Biochemist: The target is CRISPR type IE-associated protein CasB/Cse2, from Bacillota: MTKQKKVSVSEVTRKILIKLSKQKDTSSGKALLARLRQSIGKPISETVVIWSVLFKDLPEEFLGRNGQPSNEEQAILTTLQLYALHQQSQSHSVLINREDKYQNIGYSLKQLRQGEDTTAIDRRFNVMITASSFEELVYHLRHLISLLKTKSPETKVDYAKLSEDLYWFLRDYQERVRLSWAREYYKRNVKGEKDAAK

The starting nanobody, numbered sequentially along the chain, is: EVQLVESGGGTVQPGGSLRLSCEVSGTDFDEVSLGWDRQAPGKQRELVATISRGDRTNYADSVKGRFAISRDKDKNTVYLEMNNLKPEDTAVYYCDVDWQDRGTGDEWISWGQGTQVTVSS

A model of the two together, with the target as the first chain:
């Protein structure tokens, strides 16, 4: 008996996202989503109230030590903040909630490649995936999600998968994450020759 | 399939030093994260030190400044240098590896049988 399967970050995040999504239109759910948005860019120590409400049942192996957040905690919190930002003022859920196939953020962001000239959006995407730090990555990703919200409002994101990818980024697998996102973003769209009409 | 073999434990007096070694096989040593945990009698297993795929190290506060983790990729071996040992460091020390299954994407932790470190006067 010398190995144990770890609880996946995506599985834990998916359960939290389902709970948030089910209550997103209630007064308490709206308040919680607003607190998540207000916490963006603040030190994780200033998010303690959010932790006590959202992370009550977080697996013990995910908990940070000595006042420092774990990679799991940081990836999950960042993901929930981005979800709250994206979901704001949207009448429908912005979640891809499929258990049979995870899709990374590149799959969703390629919807911004509408039209004949994708030079500007491709440059912004490339700046994001070449980010040298987690903070820089999240900064650019936040703005790309904001663009997705306004330019392609019907597009959904698999935030559970995003949390897993952010976790692996924090684990020093940045090259693998960047490559996987770029592959999906630049993948030929089956509708690519006709997507200019949408 | 993944195997870890710890060595280098023993009994030392307070203030002494030990070097633990762990040889890892059955996985791509250059692509994994490695660490040392310990478990004292009657206590929960606790993290001591980690070294990431990118050689970033982290330590428990109780050992910071006294312990150093390193690895030798040519020997598939991770080390724990323990200095200024205290009675509180008495425990079984386990080497572990975090690895990802190529087919499923699942993350696993594997560990060895451990090596005893005893600090007593």
């Amino acid at each position: 008996m010398t190995k144990q399967k770890k609880v996946s970050v995506s599985e834990v995040t998916r359960k939290i996202l389902i709970k948030l999504s089910k209550q997103k239109d209630t007064s308490s759910g709206k308040a919680l989503l607003a607190r998540l948005r207000q916490s963006i860019g603040k030190p994780i120590s200033e998010t303690v109230v959010i932790w006590s409400v959202l992370f009550k049942d977080l697996p013990e192996e995910f908990l940070g030590r000595n006042g420092q957040p774990s990679n799991e905690e940081q990836a999950i919190l960042t993901t929930l903040q981005l979800y709250a930002l994206h979901q704001q003022s949207q009448s429908h859920s912005v979640l891809i909630n499929r258990e049979d196939k995870y899709q990374n953020i590149g799959y969703s962001l390629k919807q911004l490649r509408q039209g004949e000239d994708t030079t500007a959006i491709d440059r912004r995407f490339n700046v994001m995936i070449t980010a040298s730090s987690f903070e820089e990555l999240v900064y650019h990703l936040r703005h790309l999600i904001s663009l997705l919200k306004t330019k392609s409002p019907e597009t959904k994101v698999d935030y559970a998968k995003l949390s897993e990818d952010l976790y692996w980024f924090l684990r020093d697998y940045q090259e693998r994450v960047r490559l996987s996102w770029a592959r999906e973003y630049y993948k030929r769209n089956v509708k690519g020759e006709k997507d200019a009409a949408k | 399939e993944v195997q870890l073999v710890e060595s280098g434990g023993g009994t030392v007096q307070p203030g002494g030093s030990l070097r633990l070694s762990c040889e890892v096989s059955g996985t791509d040593f250059d692509e994994v994260s490695l660490g040392w945990d310990r478990q004292a009698p009657g206590k929960q297993r606790e993290l001591v030190a980690t070294i990431s795929r990118g050689d970033r190290t982290n330590y428990a506060d109780s050992v910071k400044g006294r312990f150093a983790i390193s690895r030798d990729k040519d020997k598939n071996t991770v080390y724990l240098e323990m200095n200024n040992l205290k009675p509180e460091d008495t425990a079984v020390y386990y080497c572990d590896v975090d690895w990802q299954d190529r087919g499923t994407g699942d993350e696993w932790i594997s560990w060895g049988q451990g090596t005893q470190v005893t600090v007593s006067s």

Structural biologist: Every structure and every effect on binding here comes from computation, not experiment.

Biochemist: In the first round, the binder's CDR1 Glu31 hydrogen-bonds through its backbone to target Tyr173, while CDR2 Ser52 and Arg56 engage target Asp172. How do p.Glu31Arg, p.Ser52Asn and p.Arg56Asn change affinity?

Structural biologist: They probably lower it greatly. No reliable pose emerges. Losing arginine's salt bridge may contribute, but the three effects can't be separated.

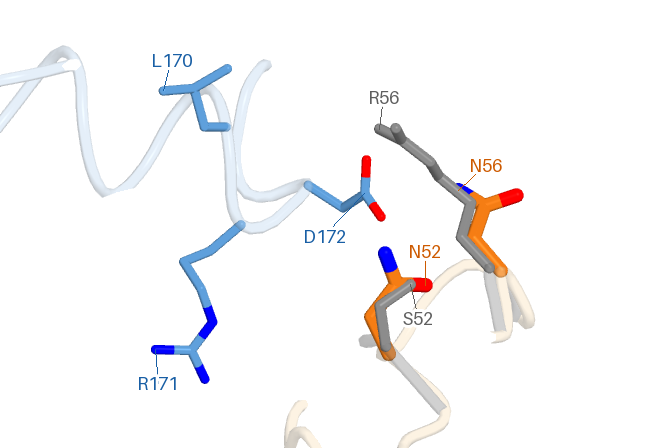
p.Ser52Asn and p.Arg56Asn overlaid on the earlier pose near Leu170, Arg171 and Asp172, with old side chains gray, new ones orange and target residues blue. Each close-up shows one of several predicted models, with close polar atoms joined by dashes; the text follows the consensus of the predictions, so the two can differ.

Biochemist: Binder Arg53 bonds to target Asp172's backbone and rests on Tyr173; CDR3 Ser110 grazes target Thr2 and Lys3. Would p.Arg53Ser with p.Ser110Tyr bind more strongly or weakly?

Structural biologist: Far more weakly, by prediction, with no dependable pose. Serine may be too short to replace arginine, or tyrosine too bulky.

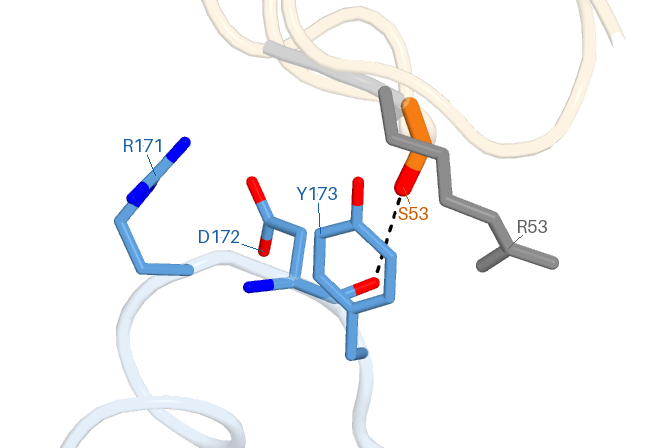
p.Arg53Ser beside target Arg171, Asp172 and Tyr173.

Biochemist: Is binding better after p.Glu31Ser, at that backbone bond to target Tyr173, and p.Gly54Asp, where glycine skims target Asp172?

Structural biologist: No, it's predicted to be much worse, and placement is uncertain. The new aspartate may repel target Asp172.

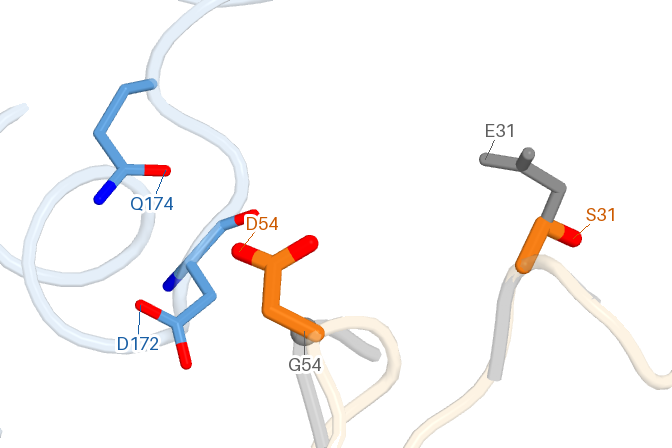
p.Glu31Ser and p.Gly54Asp overlaid on the earlier pose near target Asp172 and Gln174.

Biochemist: Binder Arg56 pairs with target Asp172, and CDR3 Asp98 with target Lys6 and Arg171. Is p.Arg56Lys with p.Asp98Glu an upgrade or a downgrade?

Structural biologist: A predicted downgrade. The salt bridges survive and Glu98 also leans on target Lys6, so the contacts don't explain it.

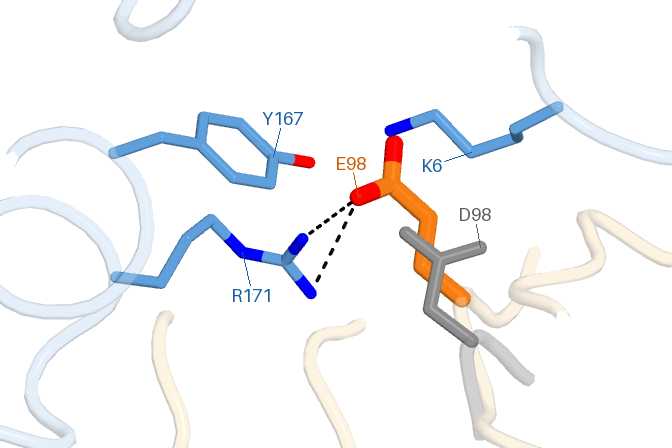
p.Asp98Glu beside target Lys6, Tyr167 and Arg171.

Biochemist: Binder Asp30 has no lasting target contact, and Ser110 only brushes target Thr2 and Lys3. What do p.Asp30Glu and p.Ser110Gly do to affinity?

Structural biologist: They probably raise it, and both are kept. Their own contacts hardly change, but binder Glu31 now pairs with target Arg176, and binder Val2 and Trp99 reach target Met1 and Lys3. Glycine may let the target's N-terminus settle differently.

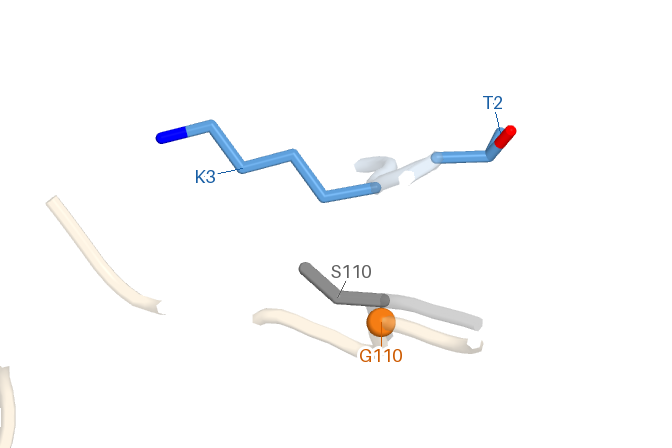
p.Ser110Gly beside target Thr2 and Lys3.

Biochemist: Glu31 now has that salt bridge plus its backbone bond to target Tyr173. Would p.Glu31Val alone make a stronger or weaker binder?

Structural biologist: Stronger, in the model, so it stays. Valine gives up both bonds, but binder Glu30 now hydrogen-bonds to and lies against target Tyr173, and binder Val32 meets target Trp168. The benefit seems to come through repositioned neighbors.

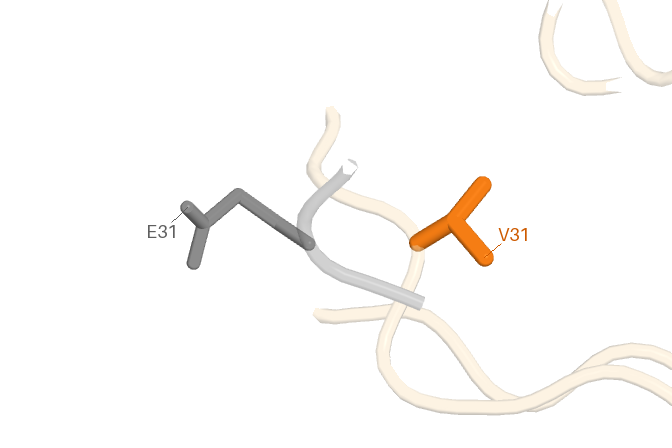
p.Glu31Val with the old binder overlaid on the new pose, and no target residue close enough to draw.

Biochemist: Binder Arg56 holds target Asp172 and Leu170's backbone; CDR3 Trp108 covers target Lys3, Gln4 and Lys5. Is binding better after p.Arg56Lys and p.Trp108Tyr?

Structural biologist: Not better; predicted binding is about unchanged, and neither is kept. Lys56 only grazes target Asp172 and Tyr108 retains just Lys5, so those lost contacts appear dispensable here.

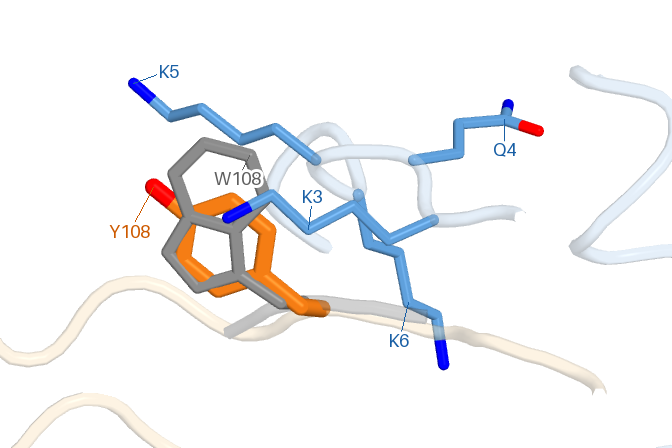
p.Trp108Tyr beside target Lys3, Gln4, Lys5 and Lys6.

Biochemist: Binder Ser33 hydrogen-bonds to target Arg171; CDR3 Gln100 bonds to target Arg176 and touches Trp168. Upgrade or downgrade for p.Ser33Ala with p.Gln100Met?

Structural biologist: A computed upgrade, giving the best design so far. Both hydrogen bonds go, but Met100 lies against target Trp168 and Tyr173, and binder Glu30 picks up Arg176. A nonpolar chain plausibly suits those aromatic rings, though either substitution could be responsible.

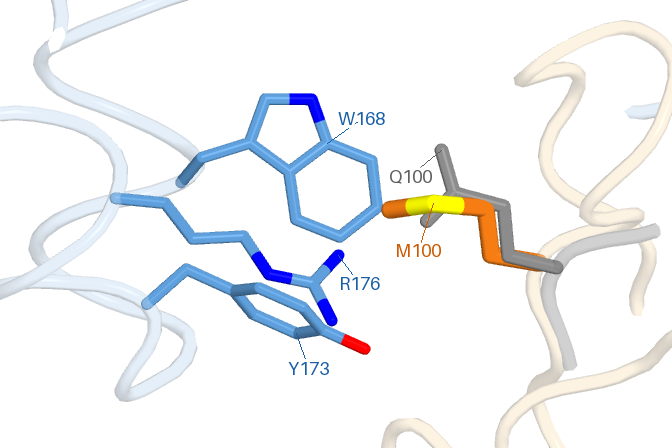
p.Gln100Met beside target Trp168, Tyr173 and Arg176.

Biochemist: Binder Gly54's backbone bonds to target Asp172, Asp98 pairs with target Arg171, and Trp99 contacts target Met1 and Lys3. How do p.Gly54Leu, p.Asp98Gly and p.Trp99His affect affinity?

Structural biologist: They probably cut it sharply, leaving no trustworthy pose. Removing an acid, shrinking a ring and replacing a flexible glycine could each matter.

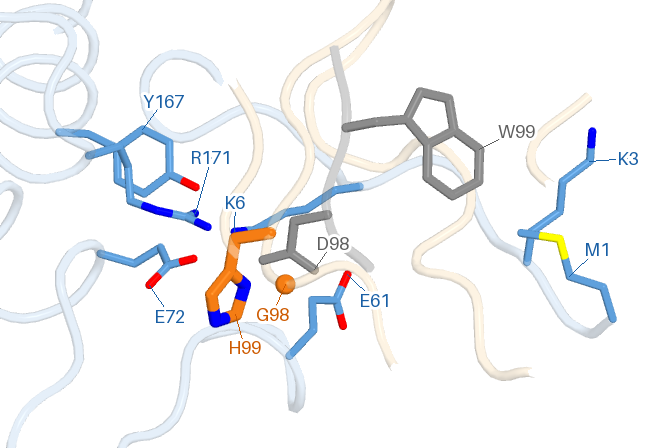
p.Trp99His and p.Asp98Gly overlaid on the earlier pose near target Met1, Lys3, Lys6 and Arg171.

Biochemist: Arg56 still holds target Leu170 and Asp172, and Gly110 skims the target's first three residues. Stronger or weaker with p.Arg56Asn and p.Gly110Ser?

Structural biologist: Weaker, as predicted. Asn56 makes neither of arginine's bonds, and binder Trp99 loses target Met1. Since lysine lost those bonds harmlessly, I suspect the missing positive charge or the returning serine.

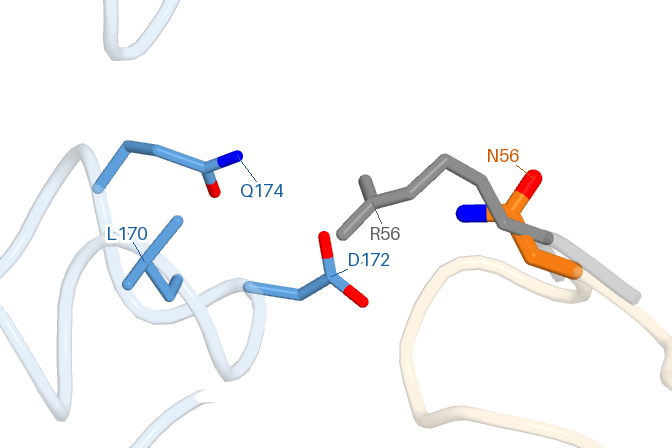
p.Arg56Asn beside target Leu170, Asp172 and Gln174.

Biochemist: In CDR3, Trp99 touches target Met1 and Lys3, Asp106 pairs with target Lys5, and Trp108 spans Lys3 to Lys5. Do p.Trp99Glu, p.Asp106Tyr and p.Trp108Tyr improve binding?

Structural biologist: No, the prediction is far worse, without a settled pose. Tyr108 was tolerated earlier, which points toward losing binder Trp99's packing or Asp106's charge.

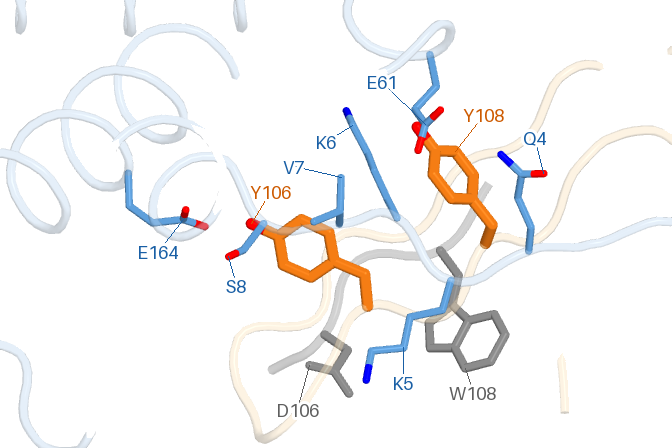
p.Trp108Tyr and p.Asp106Tyr overlaid on the earlier pose near target Gln4, Lys5 and Lys6.

Biochemist: CDR3 Glu107 pairs with target Lys6 and Arg171, hydrogen-bonds to Tyr167 and touches Trp168; binder Arg56 holds target Leu170 and Asp172. Is p.Arg56Ile with p.Glu107Tyr an upgrade?

Structural biologist: A large predicted downgrade. Tyr107 keeps the packing and a backbone bond to target Lys6, and hydrogen-bonds to Arg171, while Ile56 scarcely reaches Asp172. Both positions lose their salt bridges, suggesting packing can't replace charge pairing here.

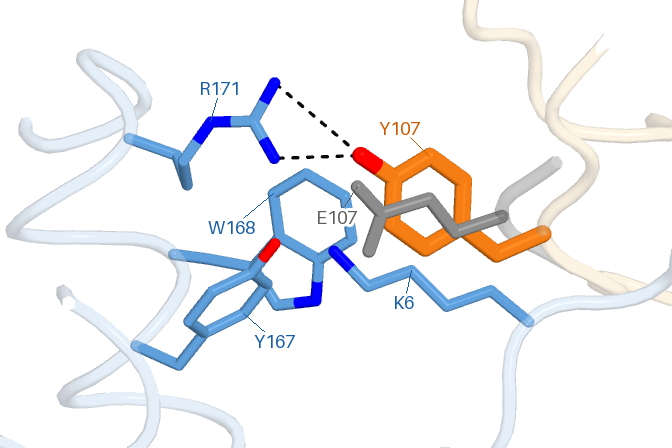
p.Glu107Tyr beside target Lys6, Tyr167, Trp168 and Arg171.

Biochemist: Binder Glu30 bonds to target Tyr173 and Arg176, while CDR3 Val97 brushes target Met1. How do p.Glu30Val and p.Val97Leu change affinity?

Structural biologist: They probably lower it. Val30 only grazes target Tyr173, and Leu97 has no stable contact. Valine can't make the carboxylate's bonds, a likely cost.

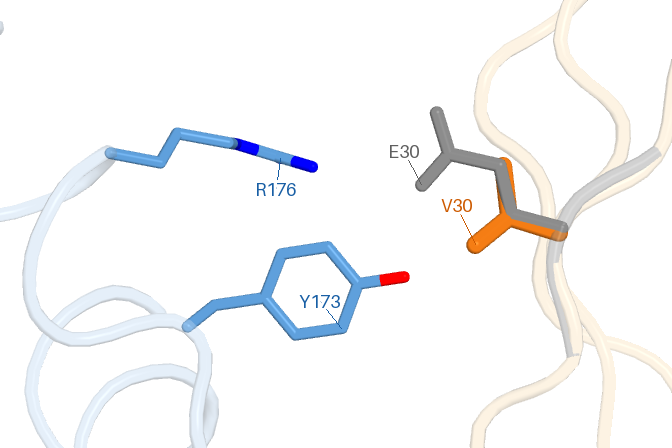
p.Glu30Val beside target Tyr173 and Arg176.

Biochemist: Binder Ala33 skims target Arg171, Ser52 hydrogen-bonds to target Asp172, and Gly110 borders the target's N-terminus. Stronger or weaker with p.Ala33Ile, p.Ser52Gly and p.Gly110Glu?

Structural biologist: Much weaker, by computation. Ile33 adds no contact, Gly52 lets go of target Asp172, and Glu110 meets target Lys3 without a salt bridge. The lost hydroxyl or added bulk may be responsible.

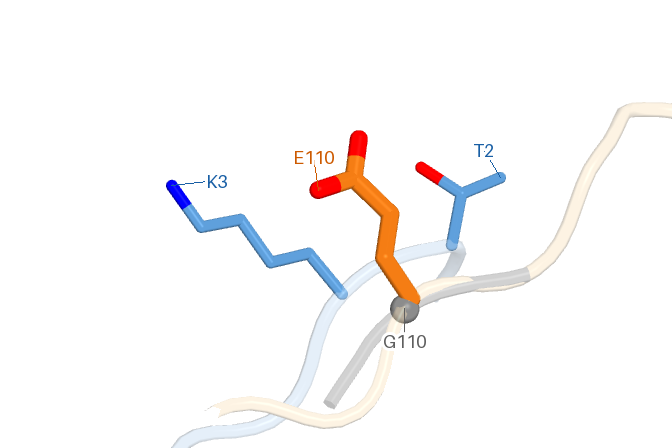
p.Gly110Glu beside target Thr2 and Lys3, with the old binder overlaid on the new pose.

Biochemist: Binder Val31 grazes target Tyr173, Met100 contacts target Trp168 and Tyr173, and CDR3 Ile109 touches target Gln4 and bonds to its backbone. Is binding better after p.Val31Ile, p.Met100Ile and p.Ile109Phe?

Structural biologist: Better, yes, in the prediction, and all three are kept. Ile31 and Ile100 have their predecessors' contacts. Phe109 keeps the backbone bond and also reaches target Lys6 and Glu61, so its broad ring may help, though it isn't tested alone.

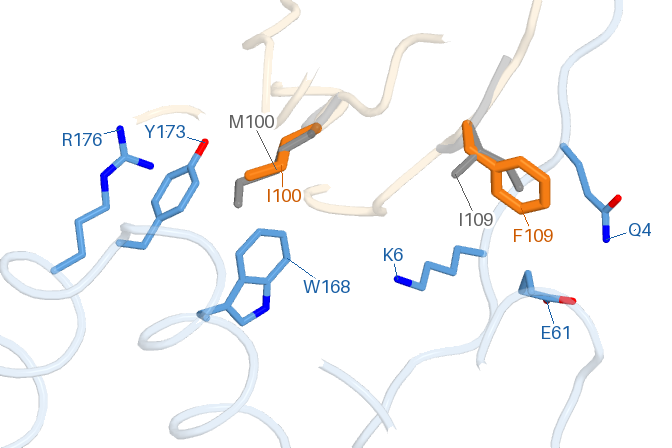
p.Ile109Phe and p.Met100Ile beside target Gln4, Lys6, Glu61, Trp168, Tyr173 and Arg176.

Biochemist: With Phe109 against target Gln4, Lys6 and Glu61, and Gly110 skimming the N-terminus, is p.Phe109Ile with p.Gly110Ser an upgrade or a downgrade?

Structural biologist: A modelled downgrade. Ile109 keeps the backbone bond but packs only against target Lys6, and binder Trp99 loses target Met1 and Lys3. That suggests the ring, the glycine or both are useful.

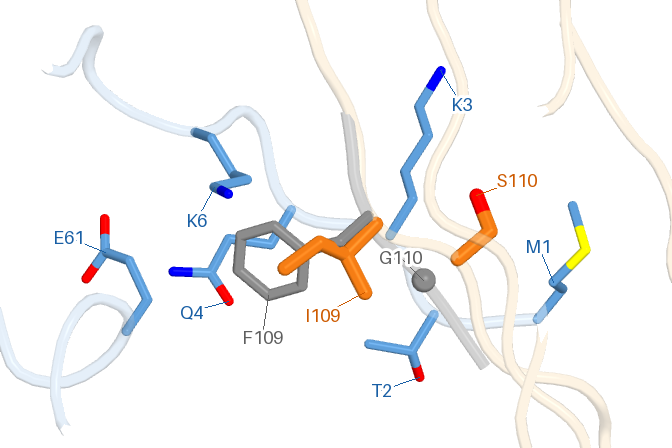
p.Phe109Ile and p.Gly110Ser beside target Met1 to Gln4, Lys6 and Glu61.

Biochemist: Which design is best overall?

Structural biologist: The one from round fifteen, with a confident modelled interface and far better predicted binding than the start. It carries p.Asp30Glu, p.Glu31Ile, p.Ser33Ala, p.Gln100Ile, p.Ile109Phe and p.Ser110Gly.

Its sequence is: EVQLVESGGGTVQPGGSLRLSCEVSGTDFEIVALGWDRQAPGKQRELVATISRGDRTNYADSVKGRFAISRDKDKNTVYLEMNNLKPEDTAVYYCDVDWIDRGTGDEWFGWGQGTQVTVSS

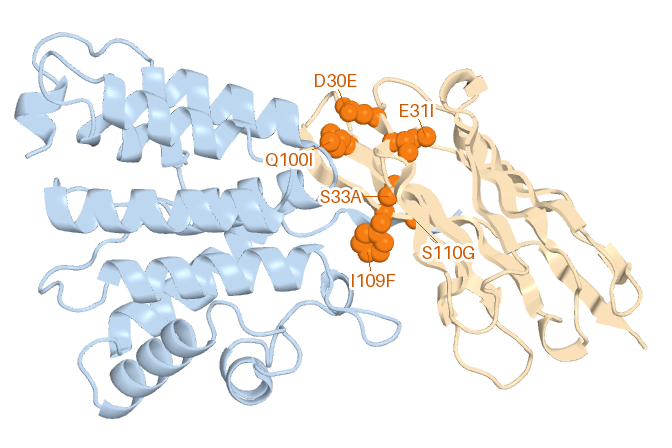
The final complex, with the target pale blue, the binder pale orange and side chains differing from the start as orange spheres.

Biochemist: So what does this target want from a binder?

Structural biologist: The predictions favor a CDR3 running along the target's N-terminal strand, with backbone bonds from binder positions 107, 109 and 111, aromatics at 99, 108 and 109, and glycine at 110. They favor acids at 98, 106 and 107 facing target Lys5, Lys6 and Arg171, and glutamate at 30 for target Tyr173 and Arg176. Nonpolar side chains suit binder 32 and 100, against target Trp168 and Tyr173, and also 31, apparently indirectly. Around target Asp172, they favor binder Ser52, Arg53, Gly54 and a positive charge at 56.

They disfavor removing those charges, lengthening Asp98, or adding bulk at 54 or 110, although these warnings all rest on combined substitutions.